# Fitting a minibinder to a methyltransferase

A leucine in a loop of our target, a class I SAM-dependent methyltransferase, has methionine and phenylalanine side chains from a 65-residue minibinder gathered around it. Nearby, the target offers a helix with more leucines, stretches of strand and several charged residues.

The target sequence: MSSPLIVKSVVEIGCCKVCQGEATLYGVTDFNTICHSENASRYTYPLTGVAIYYHQCQTCGLVYTHACDDWTSADYAQHMYNEDYGQFDPNYEINRPMRNRDLILTLFKKYHGKKMLDYGGGTGTLARLMQEVGIDMVAWDPFVPGDYPELNSYEFMTSFEVFEHTPDPHKTLAEVSGFLKKGGVFFFSTATTDEVSHLGMTDWYIAPRTGHITIHSEASLNALFSAHGFQITHLNRWSHVAMKMVA

The starting binder: MKIVSLKEFFEHIRPIMGDETDLLFAANFMFPDDSLGVSEEFFEDLKKAVEDGNYESDLEVEFRI

Co-folded model of the target and the binder:
């Protein structure tokens, strides 16, 4: 017997989850809106009638929802990351990990002999692909059984298409930082709002059913990472690299 | 988004990715959109600057920091 789909509905002015600046209502969409490059296809699934309100920080540009703030792991497993999720993100399993392996091998040769951790790595597909080419990578994911990684132990970390799914950016980066050694590098992906702001709520990346509940800007990533002692470089709108400058 | 010189680009990227990184691949990964005016001449100039150690080029790129 499944639990009902219950979300936290906030329409009033609030505080940005990243910089605490004023955040105003950005818009609303149905829970079943998905991530899809063709705009009409975002609305293929029947409406749930559950409204998902997004806010935008007027200072750093973060676009986010409170809808899932009270969700447990069971709520995510039941309503979002269930057996139907693959229909909402068909490249999830193999195409992305193979591309990401190739990027790491090409861009980060300096770290090939170092311990690596893939944060939010699901069932560990990327880690397995890297091990096949002789690179010591392990994966950890809060939704997959496994041993919690050793703190302060990794010189290189990755996290691909994870940050847009996290309801608490500061908690997420604090956890990443806890695993990473000083001087260590964090290579991650999350699309930024800077190219989507003129489209508003019609942008393809605004997709609650796909789990896109926290949509960063370059400014929000800069603020977040600076607050945790990182120096961040945005390689493009999707890919970013940060170095931990503090112990 | 910030426009920087090739010198500034190299000084920012090399500490992070290391000296062995294929900087032409990295630049193409960072600037894939033809609408931004990235050209074959830009990549040849970047390649030559890297090979010659000439980081004082006046060629500018958009660099997100």
């Amino acid at each position: 017997m499944s639990s009902p789909l219950i979300v936290k509905s906030v329409v009033e002015i609030g505080c940005c989850k990243v910089c605490q600046g004023e955040a105003t209502l950005y818009g609303v969409t149905d829970f079943n809106t998905i991530c899809h490059s063709e705009n009409a296809s975002r609305y293929t699934y029947p409406l749930t009638g559950v409204a998902i309100y997004y806010h935008q920080c007027q200072t750093c540009g973060l676009v986010y929802t409170h809808a899932c703030d009270d969700w447990t792991s069971a709520d995510y497993a039941q309503h979002m990351y269930n057996e139907d999720y693959g229909q909402f993100d068909p490249n999830y399993e193999i195409n992305r990990p193979m591309r990401n392996r190739d990027l790491i091998l090409t861009l980060f040769k300096k770290y090939h002999g170092k311990k690596m951790l893939d944060y939010g790595g699901g069932t560990g597909t990327l880690a397995r692909l890297m091990q096949e080419v002789g690179i010591d990578m392990v994966a950890w994911d809060p939704f997959v059984p496994g041993d919690y990684p050793e703190l302060n132990s990794y010189e290189f970390m990755t996290s691909f298409e994870v940050f847009e799914h996290t309801p608490d950016p500061h908690k997420t980066l604090a956890e990443v930082s806890g695993f990473l050694k000083k001087g260590g590098v964090f290579f991650f992906s999350t699309a930024t709002t800077d190219e989507v702001s003129h489209l508003g709520m019609t942008d393809w990346y605004i997709a609650p059913r796909t789990g896109h509940i926290t949509i960063h800007s370059e400014a929000s990533l800069n603020a977040l990472f600076s607050a945790h002692g990182f120096q961040i470089t945005h390689l493009n709108r999707w890919s970013h690299v940060a170095m931990k400058m503090v112990a | 988004m910030k426009i920087v010189s090739l010198k500034e680009f190299f000084e920012h990227i090399r500490p992070i990715m290391g000296d062995e990184t294929d900087l032409l691949f990295a630049a193409n990964f960072m600037f894939p959109d033809d609408s931004l005016g990235v050209s074959e001449e830009f990549f040849e100039d970047l390649k030559k600057a890297v090979e010659d150690g000439n980081y004082e080029s006046d060629l500018e790129v958009e660099f997100r920091i």

That leucine is L235, and the binder's M17, F29 and M30 rest against it. The binder's F25 lies on the target helix bearing L103 and L107, while R64, near the binder's end, reaches target E218.

Each trial alters the working design, the best variant so far. All structures and binding changes here come from computation, and none has been checked by experiment.

## 1. M17F

Does M17F, in the binder's first helix, make a stronger binder, a weaker one, or no difference? The prediction is essentially no difference, so M17 stays.

Phenylalanine keeps methionine's contacts with target F108 and L235 and adds L107, while the binder's I16 loses its hold on target Y111 and V185. Either hydrophobic side chain seems to suit this spot.

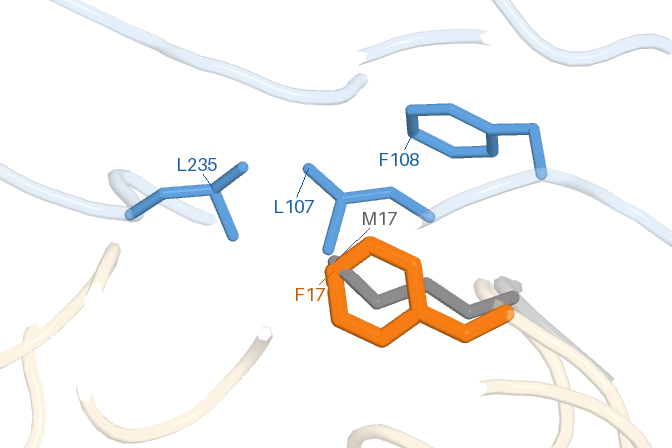
M17F beside target L107, F108 and L235, with the old side chain gray, the new one orange and target residues blue. Here and below, any dashes link polar atoms that lie close in one sampled model; a bond that most other predictions lack is treated as absent in the text.

## 2. M1S, P15E and L36Y

Do M1S, P15E and L36Y together leave binding increased, decreased or unchanged? Predicted binding increases, and all three enter the working design.

In the first helix, E15 keeps proline's backbone hydrogen bond to target K110. Binder loop positions 1 and 36 have no lasting target contact before or after, and I16 again lets go of target Y111 and V185. The contacts don't explain the gain, and no single substitution can claim it.

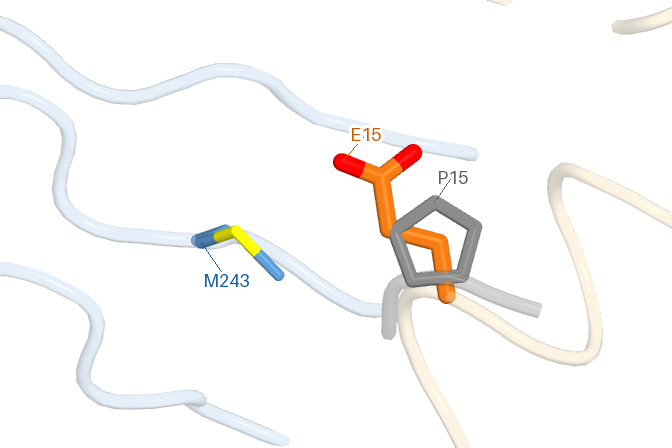
P15E, shown with target M243.

## 3. R64N

If you were ordering R64N, should you expect better or worse binding than the working design? Neither: it comes out about the same, and R64 stays.

This loop arginine forms a salt bridge with target E218 and a backbone-to-backbone hydrogen bond with H234. Asparagine only brushes those residues and T233, so the salt bridge appears dispensable here.

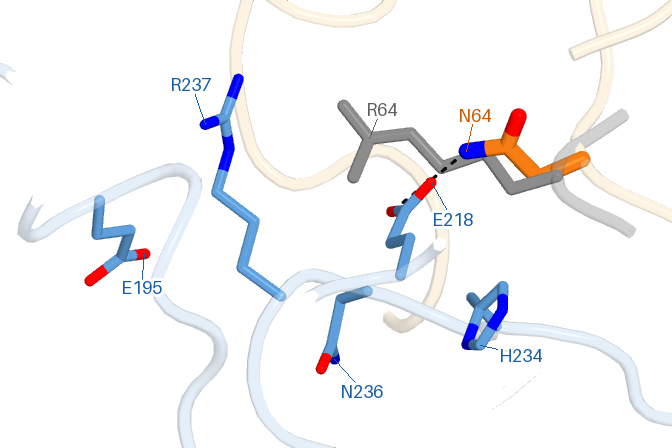
R64N among target E195, E218, H234, N236 and R237.

## 4. F25L

Where does F25L belong: stronger, weaker or no change? The modelled result is about no change, so F25 remains.

From the second helix, phenylalanine spans target L103, T106 and L107, whereas leucine reaches only T106. Meanwhile the binder's Y36 settles against target R237 and W238, which may offset the loss.

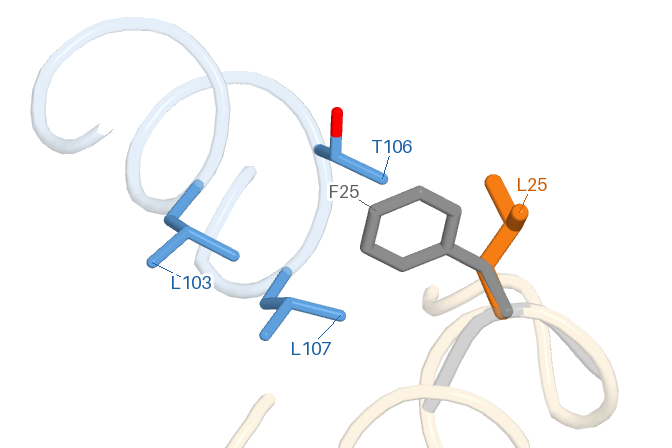
F25L against target L103, T106 and L107.

## 5. M17R

Does M17R raise binding, lower it or leave it alone? Predicted binding falls sharply, and M17 is kept.

In the working design, methionine nestles against target L107, F108 and L235. The arginine variant cannot be placed reliably on the target, probably because this oily patch offers nothing to compensate for burying a charge.

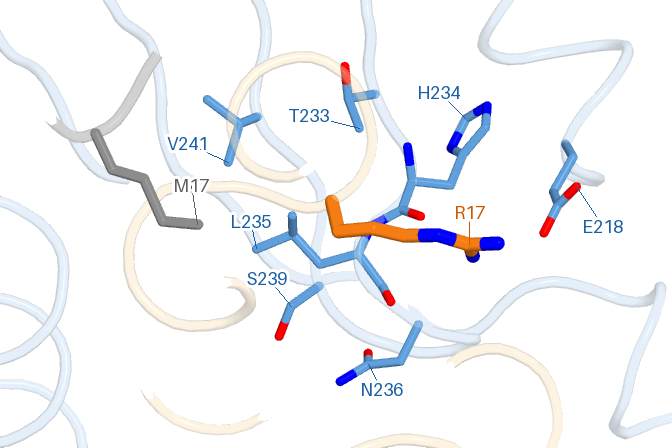
M17R laid onto the earlier design's pose, near target T233, H234, L235, S239 and V241.

## 6. I65A

Would an order for I65A get you a better or a worse binder? A better one, by prediction, and it becomes the working design.

The binder's last residue keeps its backbone hydrogen bond to target N222. Elsewhere, binder S35 and Y36 gain hydrogen bonds to target R237, Y36 meets N236, and binder T21 loses its bond to target L107. Trimming the tail may let the binder sit differently.

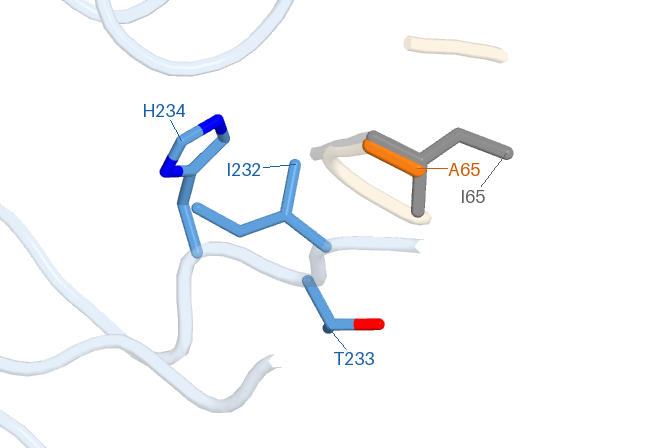
I65A beside target I232, T233 and H234.

## 7. F63L

Is F63L, in the binder's second strand, stronger, weaker or no different? It is predicted to be stronger and is carried forward.

Phenylalanine rests on target T233, which leucine only grazes, but binder T21 regains its hydrogen bond to the backbone of target L107. Less bulk here may ease the fit elsewhere.

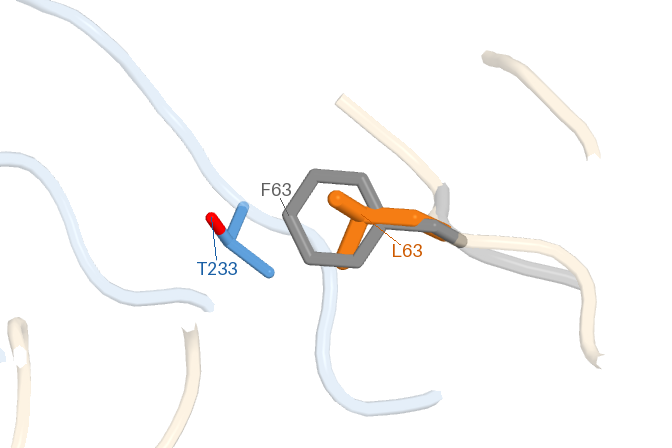
F63L next to target T233.

## 8. I16N

With I16N, does binding go up, go down or hold steady? Computed binding goes far down, so I16 stays.

This first-helix isoleucine presses against target T233 and V241. With asparagine, no dependable bound arrangement emerges. A polar amide is probably a poor substitute for hydrocarbon against these strand residues.

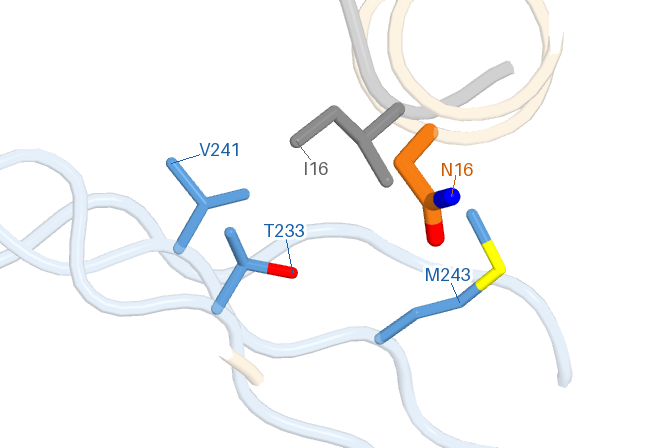
I16N laid onto the earlier design's pose, with target T233, V241 and M243.

## 9. I16V, R64S and A65Y

Suppose you order I16V, R64S and A65Y together: is binding better or worse? It is predicted to be far worse, and none is adopted.

Valine keeps target V241 but loses T233. Serine swaps the salt bridge to target E218 for a hydrogen bond and preserves the backbone bond to H234. Tyrosine, like alanine before it, hardly engages the target. Binder S35 also loses a backbone hydrogen bond to target R237. The blame cannot be assigned to any one substitution.

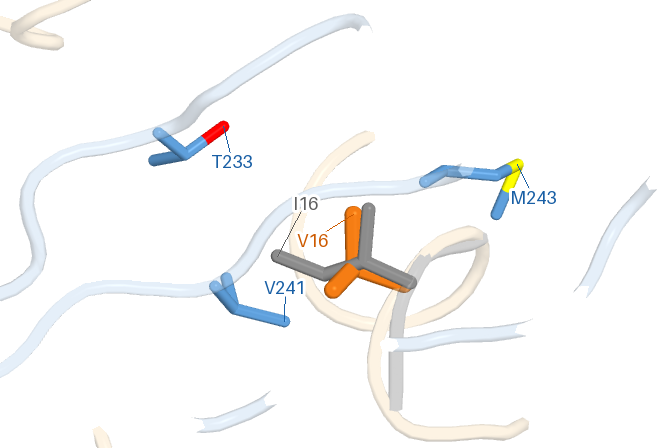
I16V with target T233, V241 and M243.

## 10. R64E

Which bin takes R64E: stronger, weaker or no change? Much weaker, according to the prediction, so R64 is retained.

Glutamate loses both the salt bridge to target E218 and the backbone bond to H234, and binder S35 loses its backbone bond to target R237. Repulsion from E218 plausibly helps dislodge the tail.

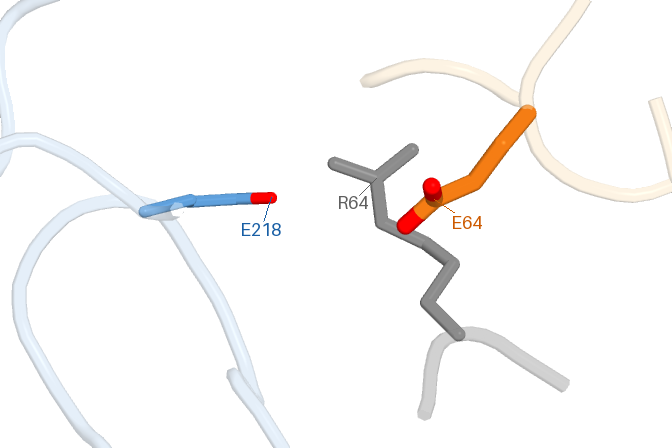
R64E near target E218, with the old binder laid onto the new pose.

## 11. G18A

Is binding increased, decreased or unchanged by G18A? Modelled binding decreases, and glycine stays.

This loop glycine skims target K110. Alanine makes fuller contact there, and binder H12 gains packing against target T233, so the contacts don't explain the decline. The loop may need a backbone shape that glycine adopts more easily.

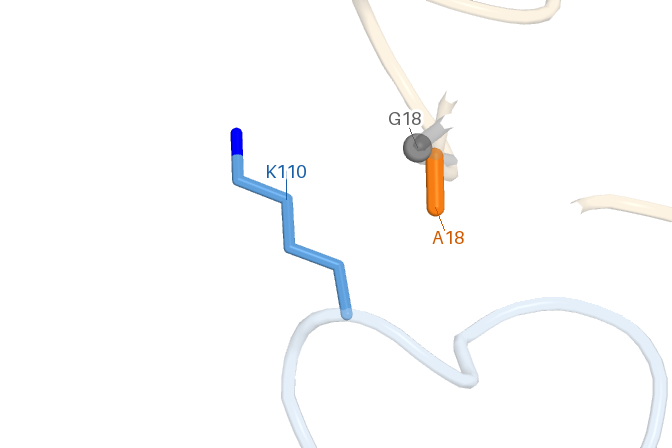
G18A beside target K110.

## 12. R64A

Before ordering R64A, would you bet on better or worse binding? The prediction is far worse, and R64 stays again.

Alanine holds neither target E218 nor H234. Binder S35 loses its backbone bond to target R237, though H12 gains packing on T233. Since alanine is neutral, repulsion cannot explain every loss at this position. Asparagine was tolerated in an earlier working design, so keeping the tail near the target may matter more than the salt bridge itself.

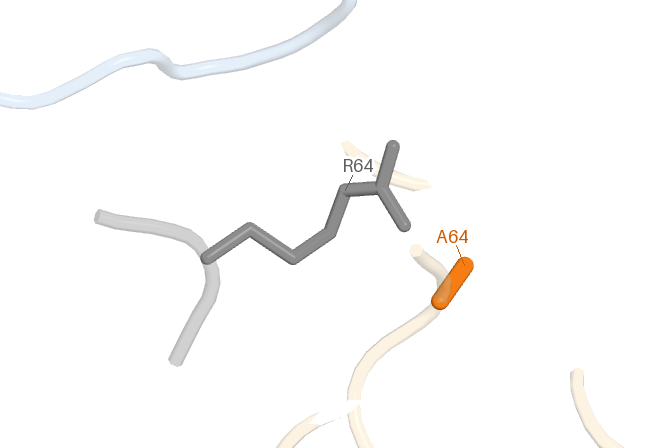
R64A, with the old binder laid onto the new pose and no target residue close enough to draw.

## 13. T21V

Does T21V count as stronger, weaker or no change? It is computed to be stronger and joins the working design.

This loop threonine hydrogen-bonds to the backbone of target L107. Valine, similar in shape but with a methyl replacing the hydroxyl, leans against that leucine instead. Nonpolar contact may be worth more here than a bond that competes with water.

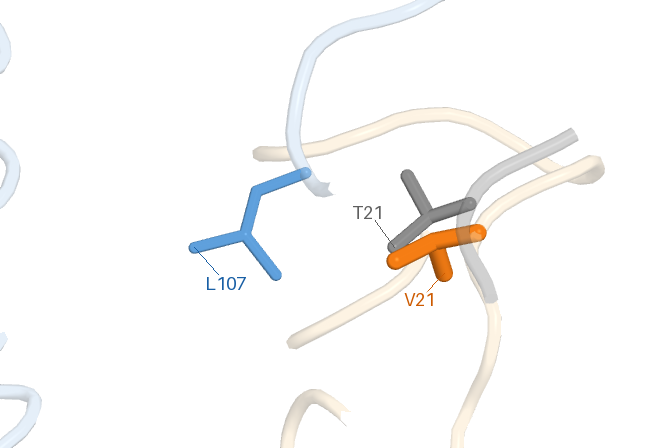
T21V against target L107.

## 14. E15L

How would you classify binding after E15L: increased, decreased or unchanged? Decreased is the prediction, so E15 remains.

Glutamate only brushes target K110 and M243. Leucine settles onto M243, but binder F25 loses target L103. The new contact may shift the binder unfavorably, or the negative charge near K110 may be missed.

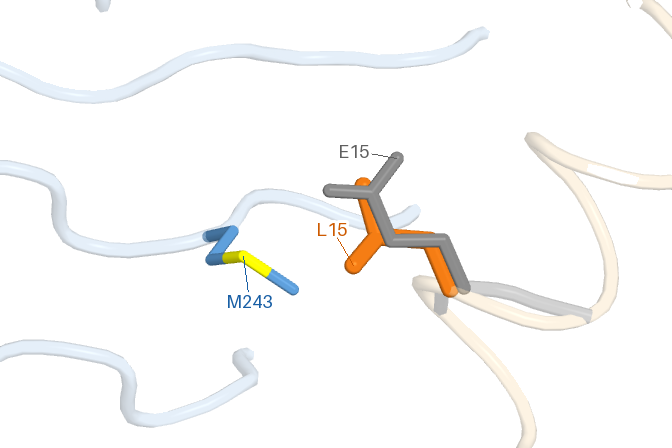
E15L next to target M243.

## 15. F10V

If F10V is on your order form, should you expect better or worse binding? Better: predicted binding improves, and the substitution is kept.

Neither side chain at this first-helix position makes sustained contact with the target. However, binder R64 now lies against target H234, and A65 against T233. The effect seems indirect, perhaps through the binder's own packing.

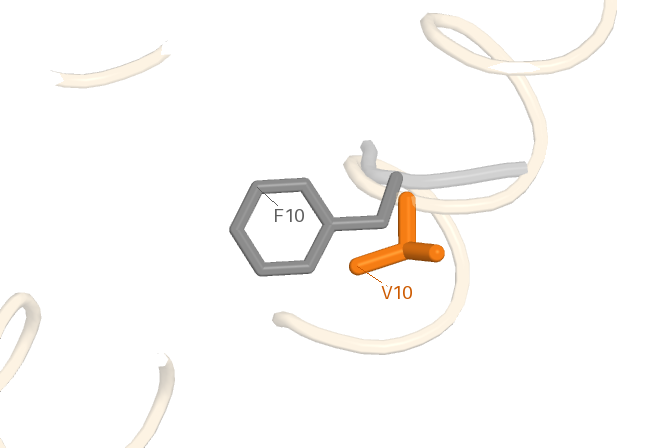
F10V, with no target residue near enough to draw.

## 16. F29I

Does F29I give a stronger binder, a weaker one or much the same? A weaker one, by prediction, so F29 stays.

From the second helix, the ring spans target L103, L107, L235 and S239. Isoleucine keeps only L235 and the backbone hydrogen bond to N236, apparently lacking the reach to bridge the target's helix and loop.

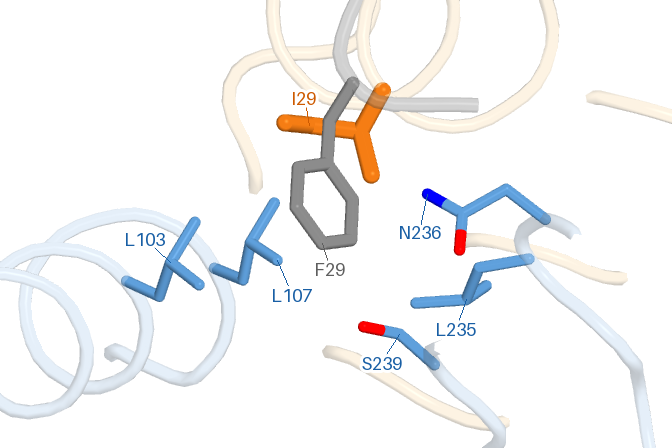
F29I among target L103, L107, L235, N236 and S239.

## What this target wants

The best design comes from trial 15 and carries M1S, F10V, P15E, T21V, L36Y, F63L and I65A. Its predicted binding is far better than the start's, and its interface is modelled with confidence.

Its sequence: SKIVSLKEFVEHIREIMGDEVDLLFAANFMFPDDSYGVSEEFFEDLKKAVEDGNYESDLEVELRA

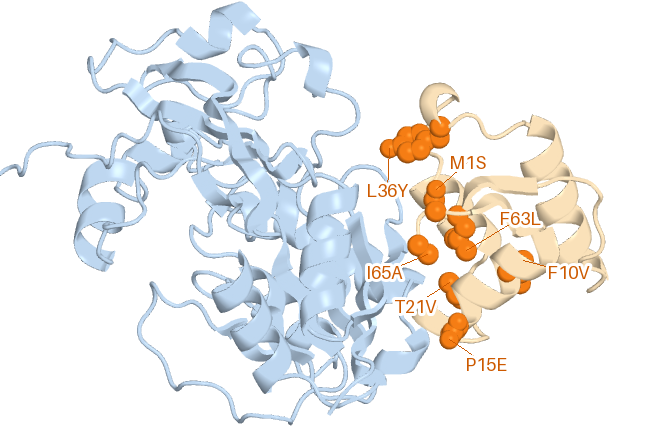
The whole final complex, with the target pale blue, the binder pale orange and side chains that differ from the start as orange spheres.

The predictions favor a hydrophobic center: binder I16 against target T233 and V241, methionine or phenylalanine at 17 against L107, F108 and L235, and the F29 ring bridging helix and loop. Valine is preferred to threonine at binder position 21, while 25 accepts phenylalanine or leucine.

Around that center, the favored design makes polar contacts. Binder H12 bonds to target T233, and S35 and Y36 to target R237, though none is tested alone. Binder R64 holds target E218 and H234, with asparagine the only replacement seen to be tolerated.

The predictions also favor smaller side chains at binder positions 10, 63 and 65, and glycine at 18. They argue most strongly against asparagine at 16, arginine at 17, and glutamate or alanine at 64. Extra contact is no guarantee either: leucine at 15 and alanine at 18 both touch the target more closely, yet lower predicted binding.